# Reading a binder interface around F142

F142 is the residue to look for first on this target, a DUF1934 domain-containing protein. It is a broad aromatic side chain, and six residues of the starting binder lean on it: T20, Q23 and I24 from helix 2, and A43, F44 and L47 from helix 3. Around it lie more greasy residues, among them F143, M145 and L146. Elsewhere the site changes character. K22 brings a positive charge, which the binder's D70 meets with a salt bridge, and a target strand containing I7 and T9 pairs backbone to backbone with the binder's short strand.

The binder is a minibinder of 82 residues. Each variant below is compared with the running best, which changes only when a variant improves on it. Every structure here, and every gain, loss or tie, is a computational estimate rather than a measurement.

Target sequence: MSGNKNIITVSEDFINKSLRKKILSSPAGEYISDYKVMFSGGYIYLELALQVKTLGSIAAKYRLEIVDLVFRPGDHRLIVDYTEDVSSTGSLVQSLILKAAGLKGGTFLQTVVGMANPPGIRADSKSCSVDLEQLINFDSEFFSMLILEYLDCRDGMLQMTYQLTL

Starting binder: MFDEIVRRYERGELSEDEATRLQIEEVRKARSPRELIDRLVAAFRFLERLAARRGLGGSPKYFFLSILIDILDHAEVEAADN

The predicted pose of the binder on its target:
Amino acid sequence: MSGNKNIITVSEDFINKSLRKKILSSPAGEYISDYKVMFSGGYIYLELALQVKTLGSIAAKYRLEIVDLVFRPGDHRLIVDYTEDVSSTGSLVQSLILKAAGLKGGTFLQTVVGMANPPGIRADSKSCSVDLEQLINFDSEFFSMLILEYLDCRDGMLQMTYQLTL
Amino acid sequence: MFDEIVRRYERGELSEDEATRLQIEEVRKARSPRELIDRLVAAFRFLERLAARRGLGGSPKYFFLSILIDILDHAEVEAADN
């Protein structure tokens, strides 16, 4: 654990505004019509507006806590704990489907991840893990030079430490 | 310098491996943390260009690379006082 820190800081405004077009054009963007991120109190608050043909409009709110970020040669993964508040504001069918998922003792996120089976993403009712090795091509020698560690998430900012290796 | 390496690659004067090695050498010449991150971003943008040339620019792997690059490019970078 380093007592001497080099810091990278990323604002929620950059995520919400500058990256907005790129994020909404992602493969999942067929289903995501809007999002908002807030960095506060050690948590990431994520609001999603979803449009799902069979389910209609869904509002999903998450409180995420980064439990572990590993970002070094040979190992790139993210583990978050989460809580979830999912609702439908205008569809009885939507409400029934969400209620059925809740009766199974699970979460909407767990259900969607289980059904979609995306590469490198796993979720249970309290935690979500992402194996970044399956999402990003880390084979390039460029990634051998960068190590990141999670530091803090508050006051509109996500902070990480960085280390460059030779 | 990064632009010149890319231009040489685009003219066929450098292989992908040669261009990559030269860009890594340029990253290592950085004199400050901000400059080092800026040079790393420039090298990653070369990777984006390679992906686009191969028709992979819309794939999930290169999409996430593009997001990572934008985050690094825009991040505020601080060095430890020593």

## H74K

H74 sits in the binder's helix 4 and rests against the target's F14. The mutation swaps its ring for a long, positively charged chain. If the H74K variant were made, would it lose grip on the target?

Prediction: No, its grip stays about the same, and the running best keeps H74. K74 still rests against F14, probably through the greasy part of its chain, which may be why little changes.

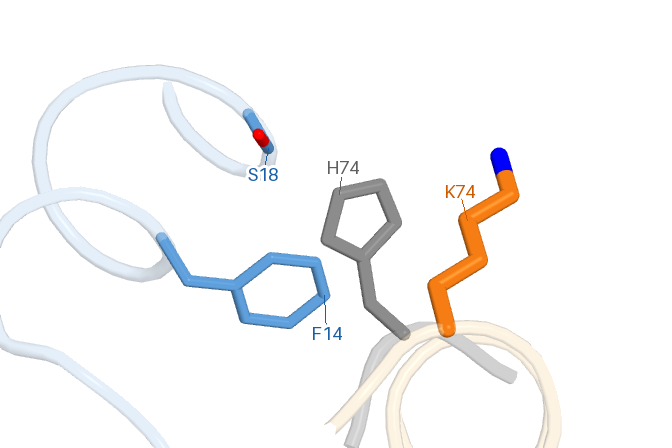
Close-up of H74K, with the old side chain in gray, the new one in orange and the target's F14 and S18 in blue. Each close-up shows one of several predicted models, with close polar atoms joined by dashes; the text follows the consensus of the predictions, so the two can differ.

## E78R

E78 lies in the binder's strand, where its backbone pairs with the target's I7 and also hydrogen-bonds to Y162. The mutation reverses the side chain's charge. With E78R, is binding to the target tightened or loosened?

Prediction: Seemingly neither, so E78 stays. The pairing with I7 survives. The bond to Y162 is lost from this position, but the backbone of the binder's P33 makes one instead, while A80 loses its contacts with N4 and N6. The strand seems to depend here more on backbone than on side-chain charge.

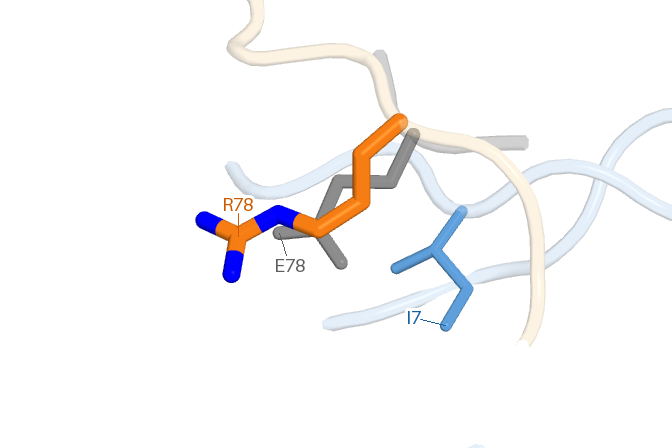
Close-up of E78R beside the target's I7.

## Y62F + F64L

These neighbors share helix 4. Y62 has no lasting contact with the target, while F64 presses on L135 and I136. Y62F removes a hydroxyl, and F64L trades an aromatic ring for a smaller greasy chain. Could I trouble you to assess whether the pair turns this binder into a better or a worse binder?

Prediction: Neither; it stays comparable, and the running best is unchanged. L64 reaches the same two target residues, and F62 still touches nothing. One greasy side chain appears able to stand in for another at 64, though the two mutations were not tested apart.

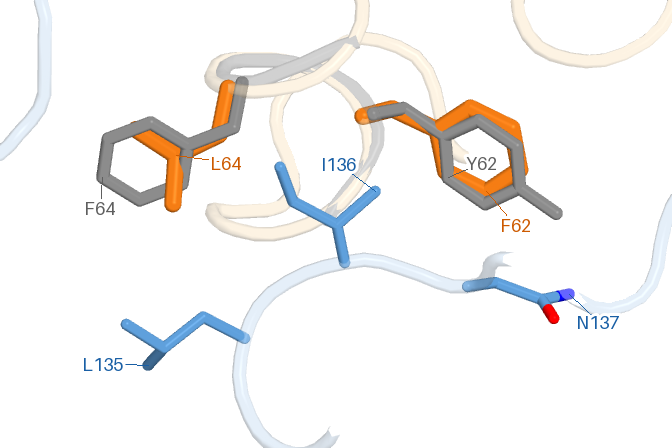
Close-up of Y62F and F64L near the target's L135, I136 and N137.

## I67T

I67, in helix 4, nestles against the target's L19 and the chain of K22. Threonine is smaller and carries a hydroxyl. Good or bad for binding: I67T?

Prediction: Neither good nor bad, and I67 stays. T67 only grazes L19 and K22, but new contacts appear elsewhere: S66 bonds to K22 through its backbone, E78 to S2, and D81 meets G3. These may make up for the weaker packing.

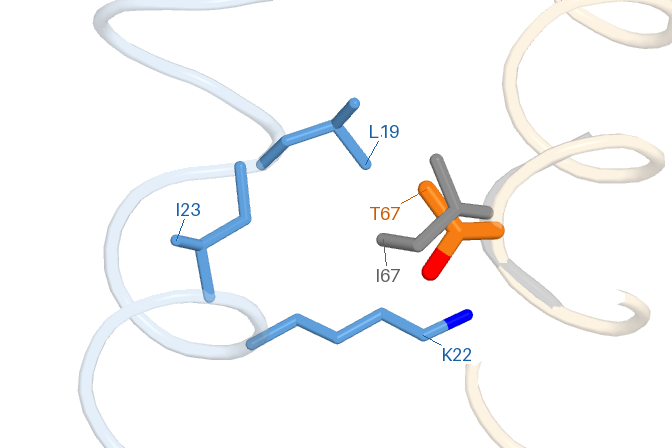
Close-up of I67T beside the target's L19, K22 and I23.

## I67Q

The same position, with the same contacts to L19 and K22, now receives a longer, polar side chain. If the I67Q variant were made, would it lose grip on the target?

Prediction: Yes, its grip would loosen, and I67 is kept. The model no longer settles on a trustworthy placement for the binder, so there are no new contacts to interpret. Polarity alone is a poor explanation, since threonine was tolerated; glutamine's combination of length and polarity may be harder to accommodate beside L19.

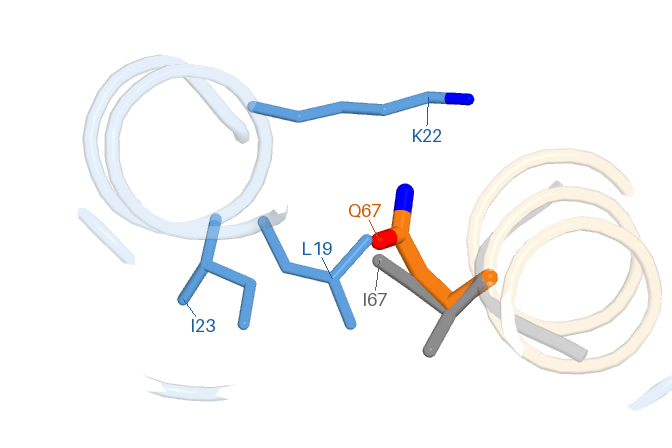
Close-up of I67Q beside the target's L19, K22 and I23.

## A80F

A80 is in the loop near the binder's end, touching the target's N4 and hydrogen-bonding to N6 through its backbone. The mutation puts a large aromatic ring there. With A80F, is binding to the target tightened or loosened?

Prediction: Seemingly neither, so A80 remains. F80 keeps the backbone bond to N6 and moves its packing from N4 to K5, while L68 picks up F71. The extra bulk finds a neighbor, but not a greasy one, which may limit its value.

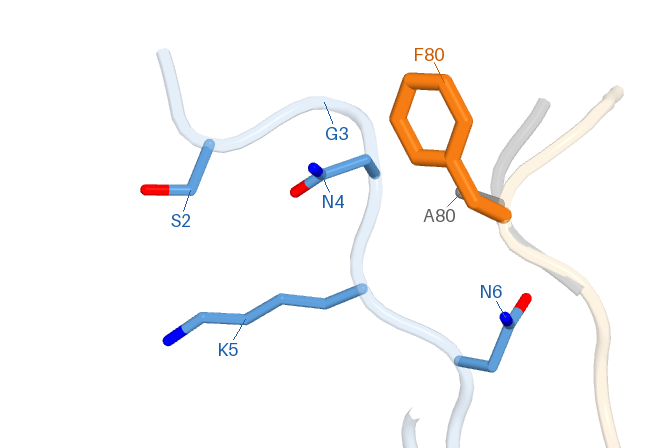
Close-up of A80F near the target's S2, G3, N4, K5 and N6.

## H74N

Back in helix 4, H74 still rests against F14. Asparagine is smaller, polar and uncharged. Could I trouble you to assess whether H74N turns this binder into a better or a worse binder?

Prediction: Neither; it stays comparable, and H74 is retained. N74 also keeps its contact with F14. Together with H74K, this suggests that the position tolerates different polar side chains.

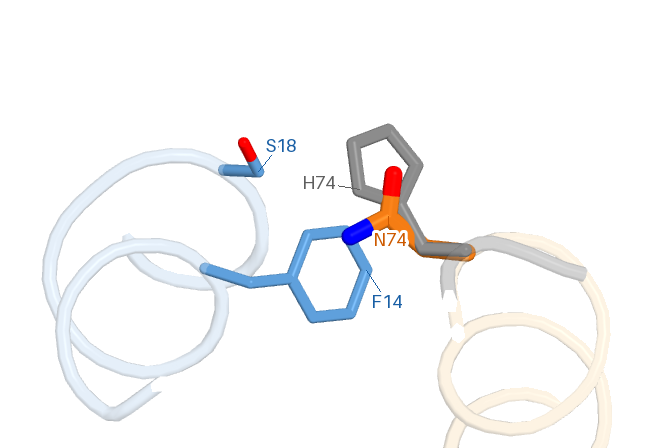
Close-up of H74N beside the target's F14 and S18.

## A79Q

A79, in the binder's strand, only brushes the target's K5, N6 and Y162. The mutation adds a longer, polar chain. Good or bad for binding: A79Q?

Prediction: Neither good nor bad, and A79 stays. Q79 is no better engaged, just grazing N6 and Y162. Added length seems to count for little when it brings no firm contact.

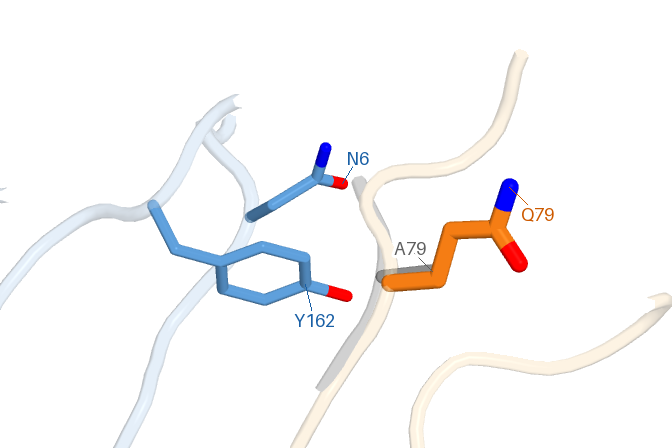
Close-up of A79Q beside the target's N6 and Y162.

## L36E + F63H

L36, in helix 3, packs against the target's L164. F63, in helix 4, covers K22 and S26. The first mutation puts a negative charge in place of a greasy chain; the second exchanges one ring for a more polar one. If the L36E + F63H variant were made, would it lose grip on the target?

Prediction: No, its grip would tighten, and by a large margin. This variant becomes the running best. E36 hydrogen-bonds to N6 and Y162 while still packing on Y162 and L164, and H63 sits against S26 and P27. The likely gain is polar partners for polar target groups, but the test cannot divide the credit between the two mutations.

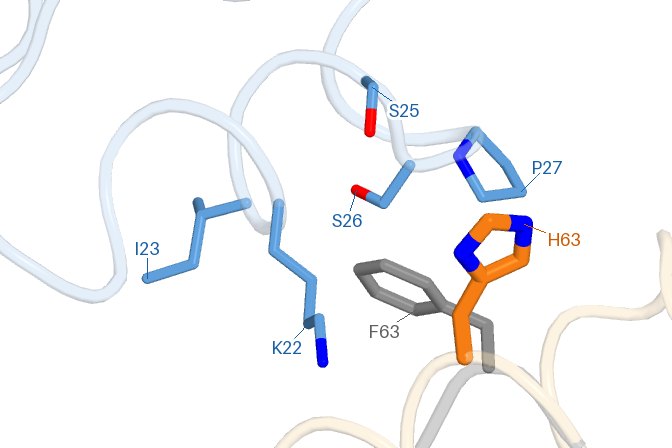
Close-up of F63H, one of the two mutations, near the target's K22, I23, S25, S26 and P27.

## R54V

R54, in helix 3, has no lasting contact with the target. Valine removes its charge and much of its length. With R54V, is binding to the target tightened or loosened?

Prediction: Seemingly neither, so R54 stays. V54 touches nothing either. Several contacts shift far from the mutation, with T20, Q23 and I24 leaving F142 while L40 reaches it, and the contacts don't show why.

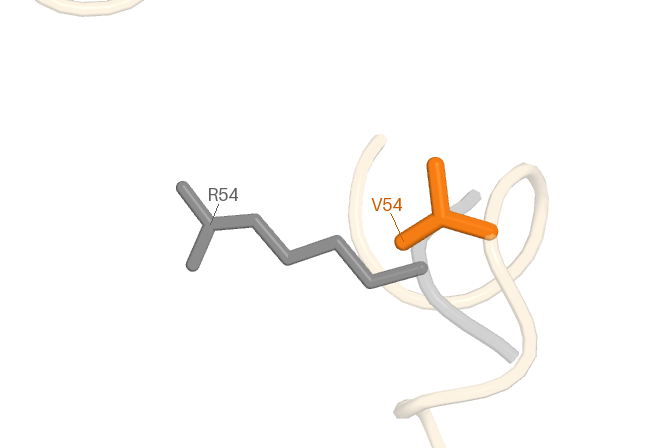
Close-up of R54V, with the old binder laid onto the new pose and no target residue close enough to be drawn.

## V27I

V27, in helix 2, lightly grazes the target's M145 and L164. Isoleucine is also greasy, but one carbon larger. Could I trouble you to assess whether V27I turns this binder into a better or a worse binder?

Prediction: A better binder, and the new running best. I27 packs on F142 and L166, and S66 gains contact with K22, although E36 loses its bond to N6. The added greasy surface probably suits this nonpolar patch.

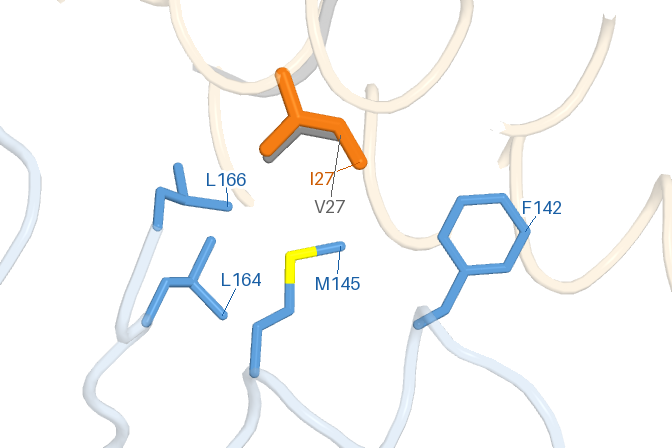
Close-up of V27I near the target's F142, M145, L164 and L166.

## I67L

In the current running best, I67 packs on K22 but no longer on L19. Leucine has the same size and greasiness in a different shape. Good or bad for binding: I67L?

Prediction: Neither good nor bad, so I67 stays. L67 keeps the contact with K22. E36 regains its bond to N6, while S66 loses its packing on K22. So close a chemical match would be expected to change little.

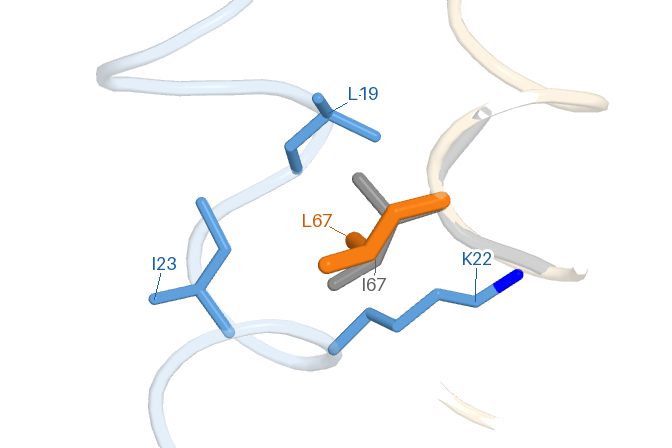
Close-up of I67L beside the target's L19, K22 and I23.

## S32E + E36D

S32, in a loop, has no lasting contact with the target. E36 hydrogen-bonds to Y162 and packs on Y162 and L164. S32E adds a negative charge, while E36D keeps the charge on a shorter chain. If the S32E + E36D variant were made, would it lose grip on the target?

Prediction: Yes, its grip would loosen, and severely. The running best keeps S32 and E36. D36 touches only L164, with its bond to Y162 gone, and E32 still meets nothing. The shorter reach of aspartate is a plausible cause, but S32E came along with it and may share the blame.

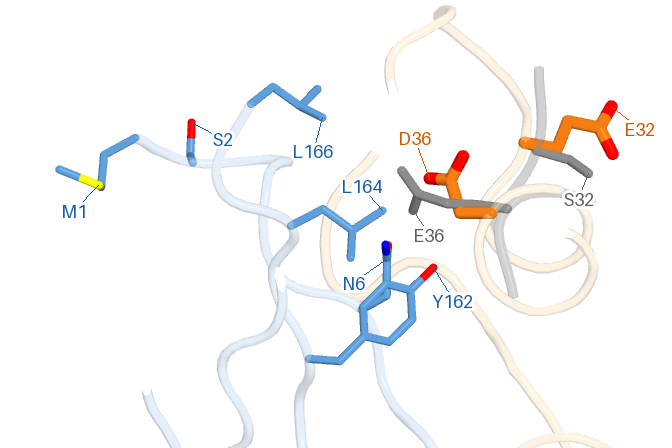
Close-up of S32E and E36D near the target's M1, S2, N6, Y162, L164 and L166.

## K61Y

K61, at the start of helix 4, lies along the target's Q134, L135, I136 and N137. The mutation replaces a charged chain with an aromatic ring bearing a hydroxyl. With K61Y, is binding to the target tightened or loosened?

Prediction: Tightened, by the look of it, and this variant becomes the running best. Y61 touches fewer residues, just I136 and N137, while I27 gains M145. An aromatic ring may suit this mixed greasy and polar spot better than a charged chain.

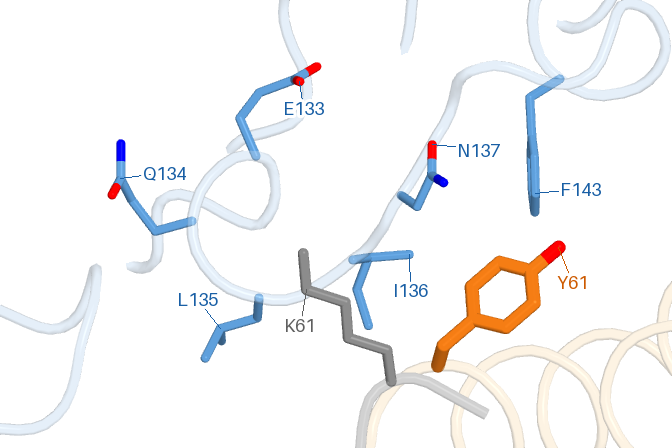
Close-up of K61Y near the target's E133, Q134, L135, I136, N137 and F143.

## E76I

E76 begins the binder's strand, pairing backbone to backbone with the target's T9. Isoleucine removes the charge and adds a greasy branch. Could I trouble you to assess whether E76I turns this binder into a better or a worse binder?

Prediction: Neither; it stays comparable, and E76 is kept. I76 holds the same pairing with T9, which does not depend on the side chain's charge. V77 gains contact with Y162 as E36 loses its packing there.

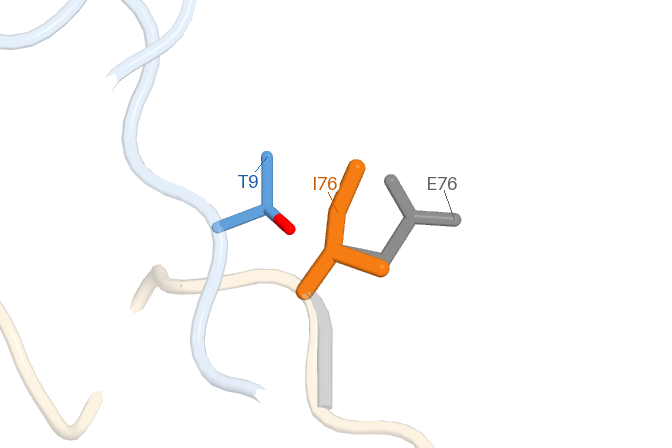
Close-up of E76I beside the target's T9.

## The best design

The overall best is the K61Y variant, which carries L36E, F63H, V27I and K61Y together. It is predicted to bind far better than the starting design, with a confidently modelled interface.

Final binder: MFDEIVRRYERGELSEDEATRLQIEEIRKARSPREEIDRLVAAFRFLERLAARRGLGGSPYYHFLSILIDILDHAEVEAADN

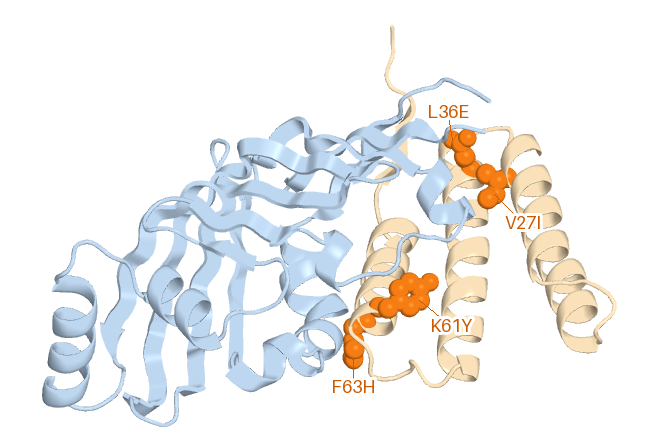
The whole final complex, with the target in pale blue, the binder in pale orange and the changed side chains as orange spheres.

## What this target wants from a binder

The predictions favor a greasy core around the target's F142, F143 and M145, supplied by I24, I27, A43, F44 and L47, with L65 and L68 on F143. At 27, the larger isoleucine is preferred to valine. At 64, either phenylalanine or leucine appears to serve.

Around that core, chemistry should match its neighbor. D70 answers K22's positive charge, and S66 hydrogen-bonds to it. Glutamate at 36 suits Y162 and L164, and shortening it to aspartate looks risky, though both changes at 36 were tested with a partner. Histidine at 63, beside S26 and P27, carries the same doubt. Tyrosine is favored at 61, against I136 and N137.

At 76 and 78, the backbone pairing with T9 and I7 matters more than the side chains tried. Position 74 accepts histidine, lysine or asparagine against F14. At 67, isoleucine, leucine and threonine are all tolerated, but glutamine is best avoided. Extra size at 79 or 80 earns no predicted benefit, so bulk is better placed where a greasy target surface is waiting for it.